# Substitutions in a minibinder for Actinomadura pectate lyase

A phenylalanine on a strand of the target, pectate lyase from Actinomadura, offers its ring to both a leucine and a methionine of a 79-residue minibinder. All structures and binding effects here are computed, not measured.

Target sequence: MKLRRSLTGTALAALALAAPQTTLPRALAKGVVPCHGGTGDARALAKAFRAGGEIHLAKECVYTVKAPAAARAALPRVTRDTGVDGAGSAIQWSGPRALLDIAPDANVTFTDVRLENTSGGAQIAVGKGGHLIIGGGSHFFGLNA

Starting binder: MSDDFHPIPLEMPPKEKPTFEELKEALVDNVKVQAGSDYERRESPDGDVVTLTFEKNGLRYEITLDKDLNQILIRVDDA

The predicted pose of the binder on its target:
Amino acid sequence: MKLRRSLTGTALAALALAAPQTTLPRALAKGVVPCHGGTGDARALAKAFRAGGEIHLAKECVYTVKAPAAARAALPRVTRDTGVDGAGSAIQWSGPRALLDIAPDANVTFTDVRLENTSGGAQIAVGKGGHLIIGGGSHFFGLNA
Amino acid sequence: MSDDFHPIPLEMPPKEKPTFEELKEALVDNVKVQAGSDYERRESPDGDVVTLTFEKNGLRYEITLDKDLNQILIRVDDA
């Protein structure tokens, strides 16, 4: 059996169940993190990461995330399995902090998204038993590493 | 189950689409910063899958770069 959890939750759940897609539309915002004129709603993105599950980014968008000075990572700690479909868009952060703080046994997959640090080396943190997959047209790079 | 926060620096080439070889070199350099020469490197026969493994603070880190899947996989387990 392949790495059965690698892309399964992100692509298969969205497509395989298309037939009964009368799933309750949760305030229409369920599917896509808002974006206004190319500027992504970073607070909405942070809320989505706290909730976990499927996260869909808007096309042609840049989500610039910030965190309180005391936070260990730019995004909220991920405690639930989470899949991000970036739709070709970017998540950006700055400073020396890691983008992610993946709790033990949580699995995170990024697909079709750029993860860009604008000021320092890119960092991630993965707890024991956790997995991080960056694939499917995604790129991870930092400026001034 | 303790929350062991150990960020892994990932310094990538400052270009939007590095080649597979550039990504591989960057990952090896990042592992060397963490482990010096104390890491394992395994490559598939065709060179298209590269796995780097090192231990730190009782944990075993495994970073796999897969050319055909266009993926970086990072796993952390007990050493």

That residue is Phe140, and it meets the binder's N-terminal loop. The binder's fourth strand pairs with the target backbone at Gly129, Leu132 and Ile134. Each mutant is compared with the template, the best design so far, initially the starting binder.

## L10E and I74V

Does L10E with I74V strengthen or weaken the complex? It is predicted to weaken it, and the template stays. Binder Leu10 rests against target Phe140, and binder Ile74 against Leu132. The mutant cannot be placed reliably, perhaps because added charge and a shorter side chain erode these hydrophobic contacts.

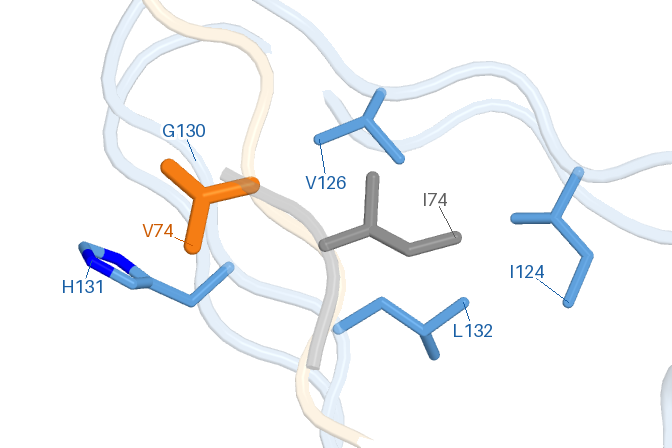
I74V near target Val126 and Leu132, with the old side chain gray, the new one orange and target residues blue. Dashes in these pictures mark polar contacts in a single prediction; a bond that most other predictions lack is treated as absent in the text.

## P7M and E16H

If only improvements are worth making, does P7M with E16H qualify? It doesn't; predicted binding falls. In the binder's loop, Pro7 lies against target Gln123, while Glu16 grazes target His139. No dependable complex emerges, possibly because proline's rigidity helps shape the loop.

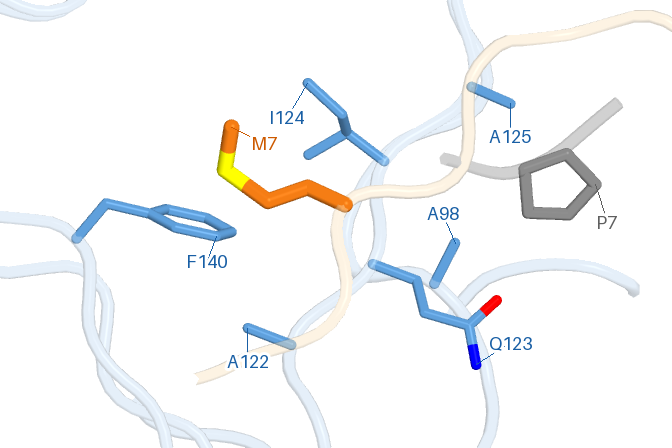
P7M, overlaid on the template's pose, near target Gln123 and Ile124.

## K15L and L59Q

Does binding get worse or better with K15L and L59Q? Worse, the prediction says. Binder Lys15 only brushes target Phe141, as third-strand Leu59 does target Lys128. Such light contacts do not explain why the mutant's placement becomes uncertain.

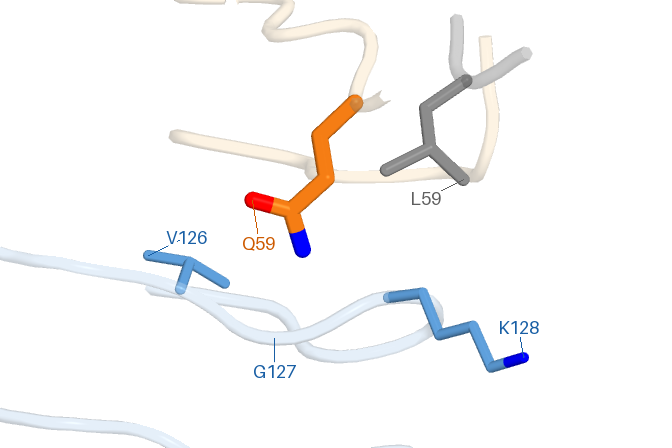
L59Q near target Val126, Gly127 and Lys128.

## L10V and N70Q

Would one expect L10V with N70Q to bind less well than the template? Yes, weaker binding is expected, with no clear docking position. Binder Asn70 only skirts target Gly136 and its neighbours, while valine at binder position 10 may be too short to reach target Phe140.

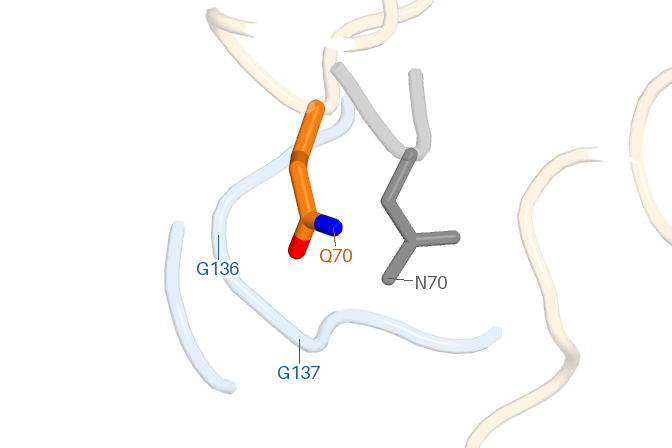
N70Q near target Gly136 and Gly137.

## P13L and V76N

Would P13L with V76N raise or lower binding? Lower it, by prediction. Binder Pro13 hardly meets target Phe141, but binder Val76 nestles against Val126, Gly127 and Lys128. The mutant has no trustworthy placement; polar asparagine may be a poor neighbour for target Val126.

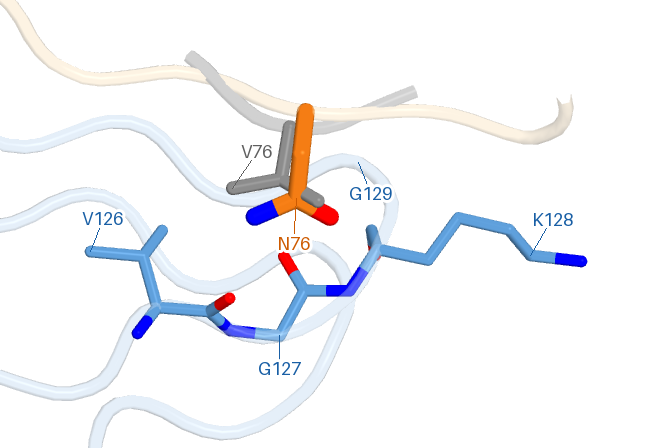
V76N, overlaid on the template's pose, near target Val126 and Lys128.

## F5Q and D77N

Does F5Q with D77N weaken or strengthen the association? It weakens the modelled association and leaves its geometry uncertain. Binder Asp77 is peripheral, whereas the ring of Phe5 lies against target Arg72, Asp101 and Ala125. Glutamine probably cannot replace that broad, flat surface.

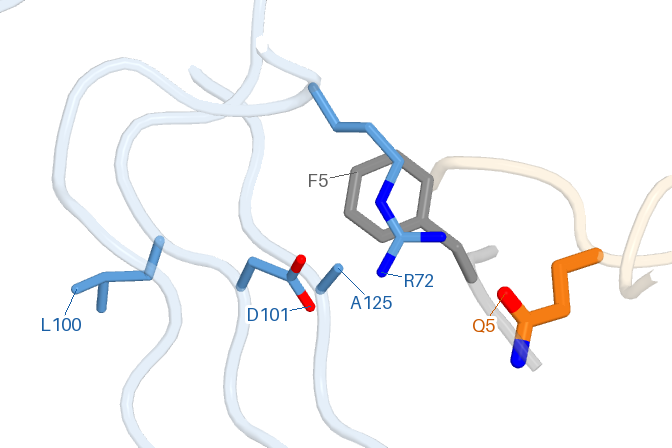
F5Q, overlaid on the template's pose, near target Arg72, Asp101 and Ala125.

## D3R and V76Y

Does D3R with V76Y strengthen or weaken the complex? The prediction is a weaker complex, without a reliable structure. Binder Asp3 forms a salt bridge with target Arg72, which arginine could repel. Tyrosine may also crowd the target around Val126.

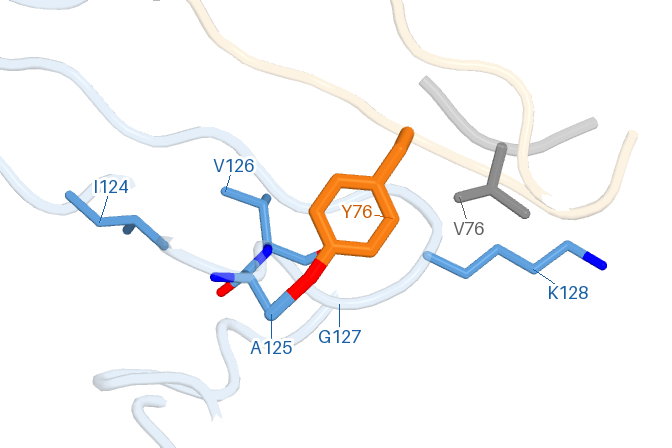
V76Y near target Val126, Gly127 and Lys128.

## I8M and V76L

On a budget for better binders only, does I8M with V76L qualify? No, computed binding drops, and the fit becomes unclear. Binder Ile8 hydrogen-bonds to target Ile124 through its backbone, as binder Val76 does to Gly129. Both substitutions remove beta branching, which may help keep those backbones extended, and leucine adds bulk.

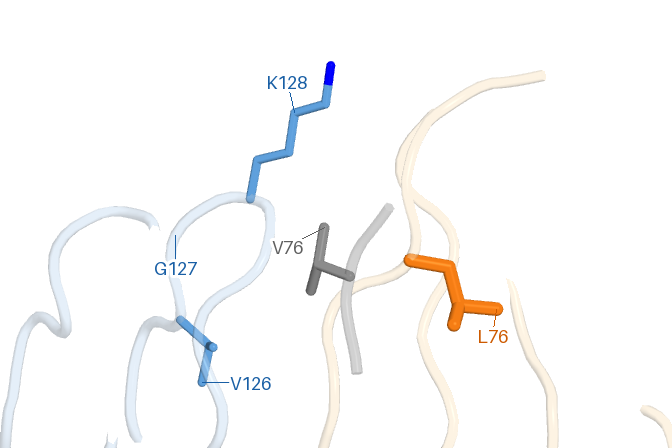
V76L near target Val126, Gly127 and Lys128.

## E16K and I72Y

Is binding worse or better with E16K and I72Y? Worse, as modelled, with no convincing placement. Binder Ile72 pairs its backbone with target Ile134, where a rigid ring may fit poorly. The loop substitution also puts positive charge near target Arg114.

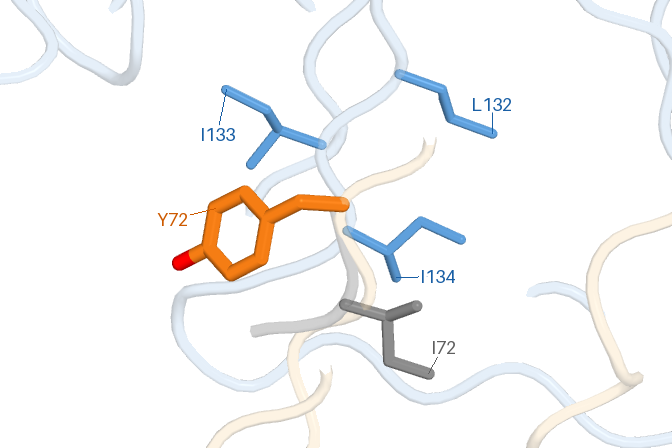
I72Y, overlaid on the template's pose, near target Leu132 and Ile134.

## D3E and R75L

Should D3E with R75L bind less well than the template? Yes, weaker binding is predicted, and the arrangement is unresolved. Binder Arg75 leans on target His131 and makes a hydrogen bond that leucine's side chain cannot. Glutamate keeps the charge facing target Arg72 but alters its reach.

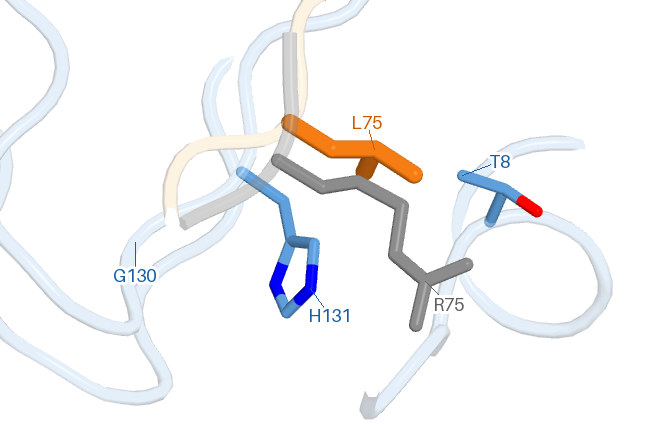
R75L near target Gly130 and His131.

## L73W and D78T

Would L73W with D78T raise or lower binding? It is expected to lower it. On the binder's fourth strand, Leu73 contacts target Ile133 and Asp78 forms a salt bridge with target Lys128. Tryptophan's bulk or the lost charge could explain why no credible complex appears.

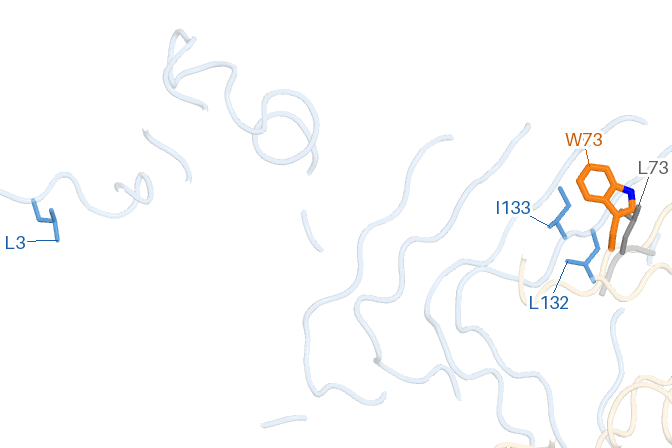
L73W near target Leu132 and Ile133.

## L10V and K17R

Does L10V with K17R weaken or strengthen the association? It is predicted to weaken it. Binder Lys17 scarcely reaches target His139, and arginine keeps its charge. Poorer contact between valine and target Phe140 is again plausible, though the mutant's placement is too uncertain to tell.

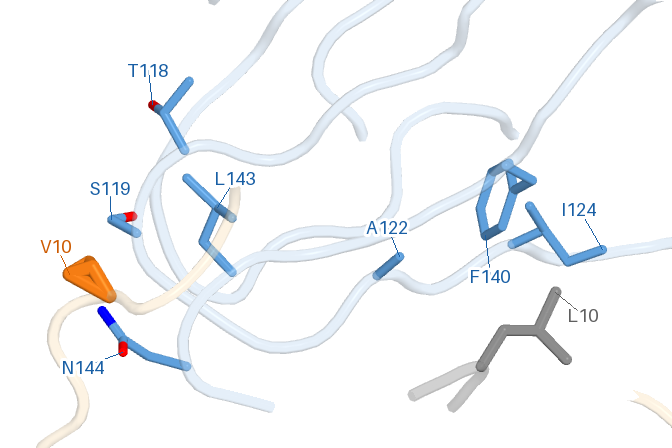
L10V, overlaid on the template's pose, near target Ile124 and Phe140.

## K15A and L59E

Does K15A with L59E strengthen or weaken the complex? It weakens the computed complex, so the starting binder remains the template. Binder Lys15 and Leu59 make only glancing contact with target Phe141 and Lys128, respectively, which does not explain why the mutant lacks a reliable placement. As with glutamine earlier, a polar residue at position 59 may unsettle the binder's own fold, though both mutants also lose Lys15.

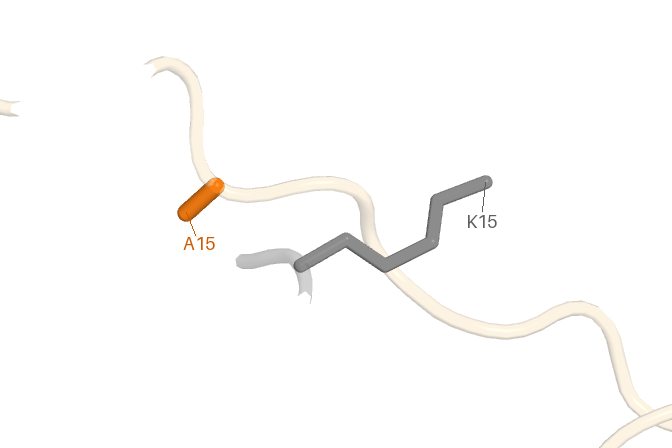
K15A, overlaid on the template's pose, with no target residue close enough to be drawn.

## P14K and I72M

With room only for improvements, does P14K with I72M qualify? It does; predicted binding rises greatly, and this mutant becomes the template. In the binder's loop, Pro14 brushes target Leu143, and its replacement Lys14 touches target Gly142 and Asn144 just as lightly. Binder Met72 keeps the backbone bond to target Ile134.

Elsewhere, binder Asp4 gains contact with target Pro104, binder Val76 adds a backbone bond to Gly130, and binder Leu73 takes over from Arg75 in lying against His131. Flexible methionine may let the strand settle, or losing proline may free the loop, but neither substitution can be credited alone.

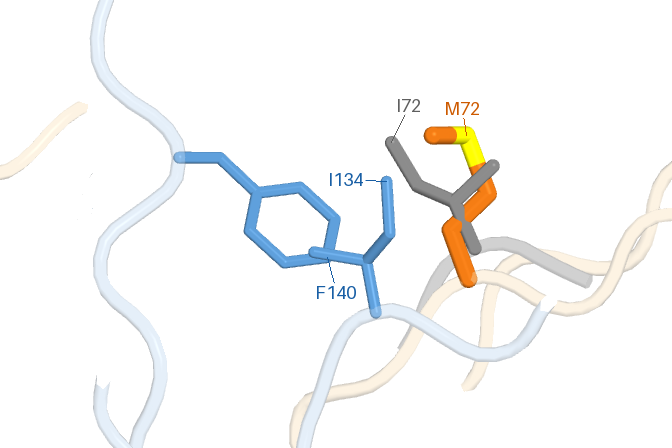
I72M near target Ile134 and Phe140.

## E11R and I74M

Does binding get worse or better with E11R and I74M? Worse, by prediction, and the template is unchanged. Binder Glu11 contacts target Gly121 and hydrogen-bonds to the backbone of Ala122, whereas Arg11 merely grazes target Ala145. Binder Met74 gives up isoleucine's packing and backbone bond with target Leu132 and meets His131 instead.

The binder shifts. Its Asp4 and Asn70 gain bonds to the target backbone, but Asp4 loses a salt bridge with target Arg77, and the bond to target Ile134 passes from Met72 to Gln71. This suggests that the strand pairing slips.

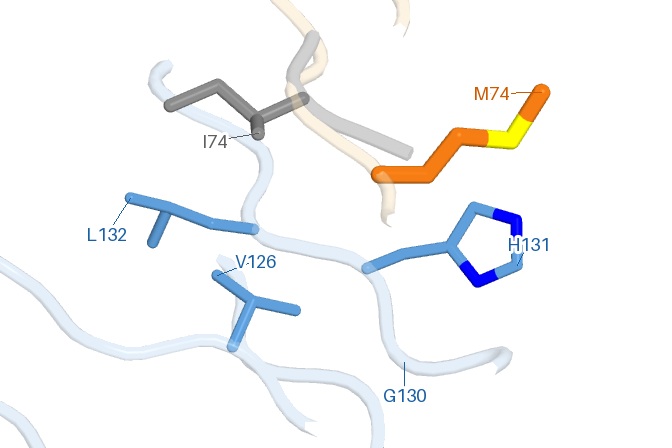
I74M near target His131 and Leu132.

## E11D and V76A

Would one expect E11D with V76A to bind less well than the template? No, better binding is expected, and both substitutions are kept. Binder Asp11 retains glutamate's contacts, now also lying against target Ala122 and bonding to the backbone of Gly142. Nearby, binder Met12 gains a backbone bond with target Phe140, and binder Lys14 settles against Phe141.

Binder Ala76 keeps the contact with target Val126 and the bond to Gly129, but lets go of Gly127, Lys128 and Gly130. The shorter acid may draw the loop closer; whether alanine helps or is simply tolerated is unknown.

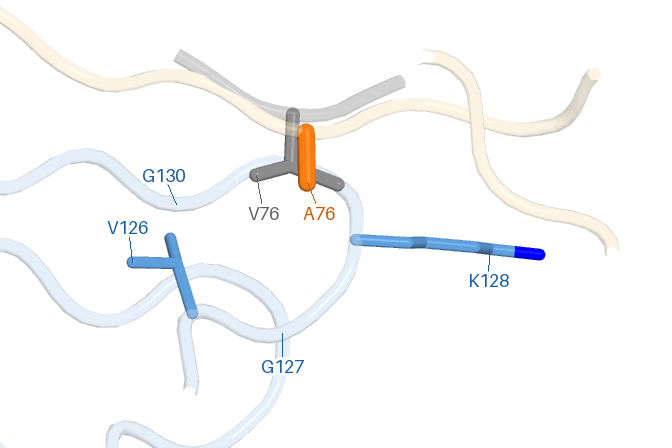
V76A near target Val126, Gly127 and Lys128.

## What does this target want from a binder?

The best design carries E11D, P14K, I72M and V76A. It is predicted to bind far better than the start, with a confidently modelled interface.

Final sequence: MSDDFHPIPLDMPKKEKPTFEELKEALVDNVKVQAGSDYERRESPDGDVVTLTFEKNGLRYEITLDKDLNQMLIRADDA

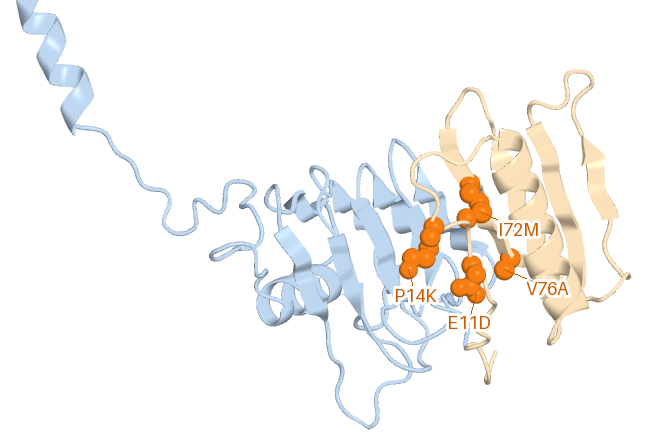
The final complex, with the target pale blue, the binder pale orange and side chains that differ from the start as orange spheres.

The predictions favor a binder strand whose backbone at positions 70, 72, 74 and 76 pairs with target Gly136, Ile134, Leu132 and Gly129. Its favored side chains are flexible Met72, aliphatic Leu73 and Ile74, small Ala76, and acidic Asp78 facing target Lys128.

In the binder's loop, they favor an acid at position 4 for target Arg72 and Arg77, an aromatic ring at 5, and Pro7 and Ile8 along target Gln123 and Ile124. Hydrophobic Leu10 and Met12 cover target Phe140, a short acid at 11 bonds to the target backbone, and Lys14 lies against target Phe141 and Leu143.

They disfavor mutants that shorten or charge binder Leu10, put arginine at 3 or 11, make 5 or 59 polar, place large rings at 72 or 73, or enlarge 76. Every substitution comes paired with another, so each single-position preference remains an inference.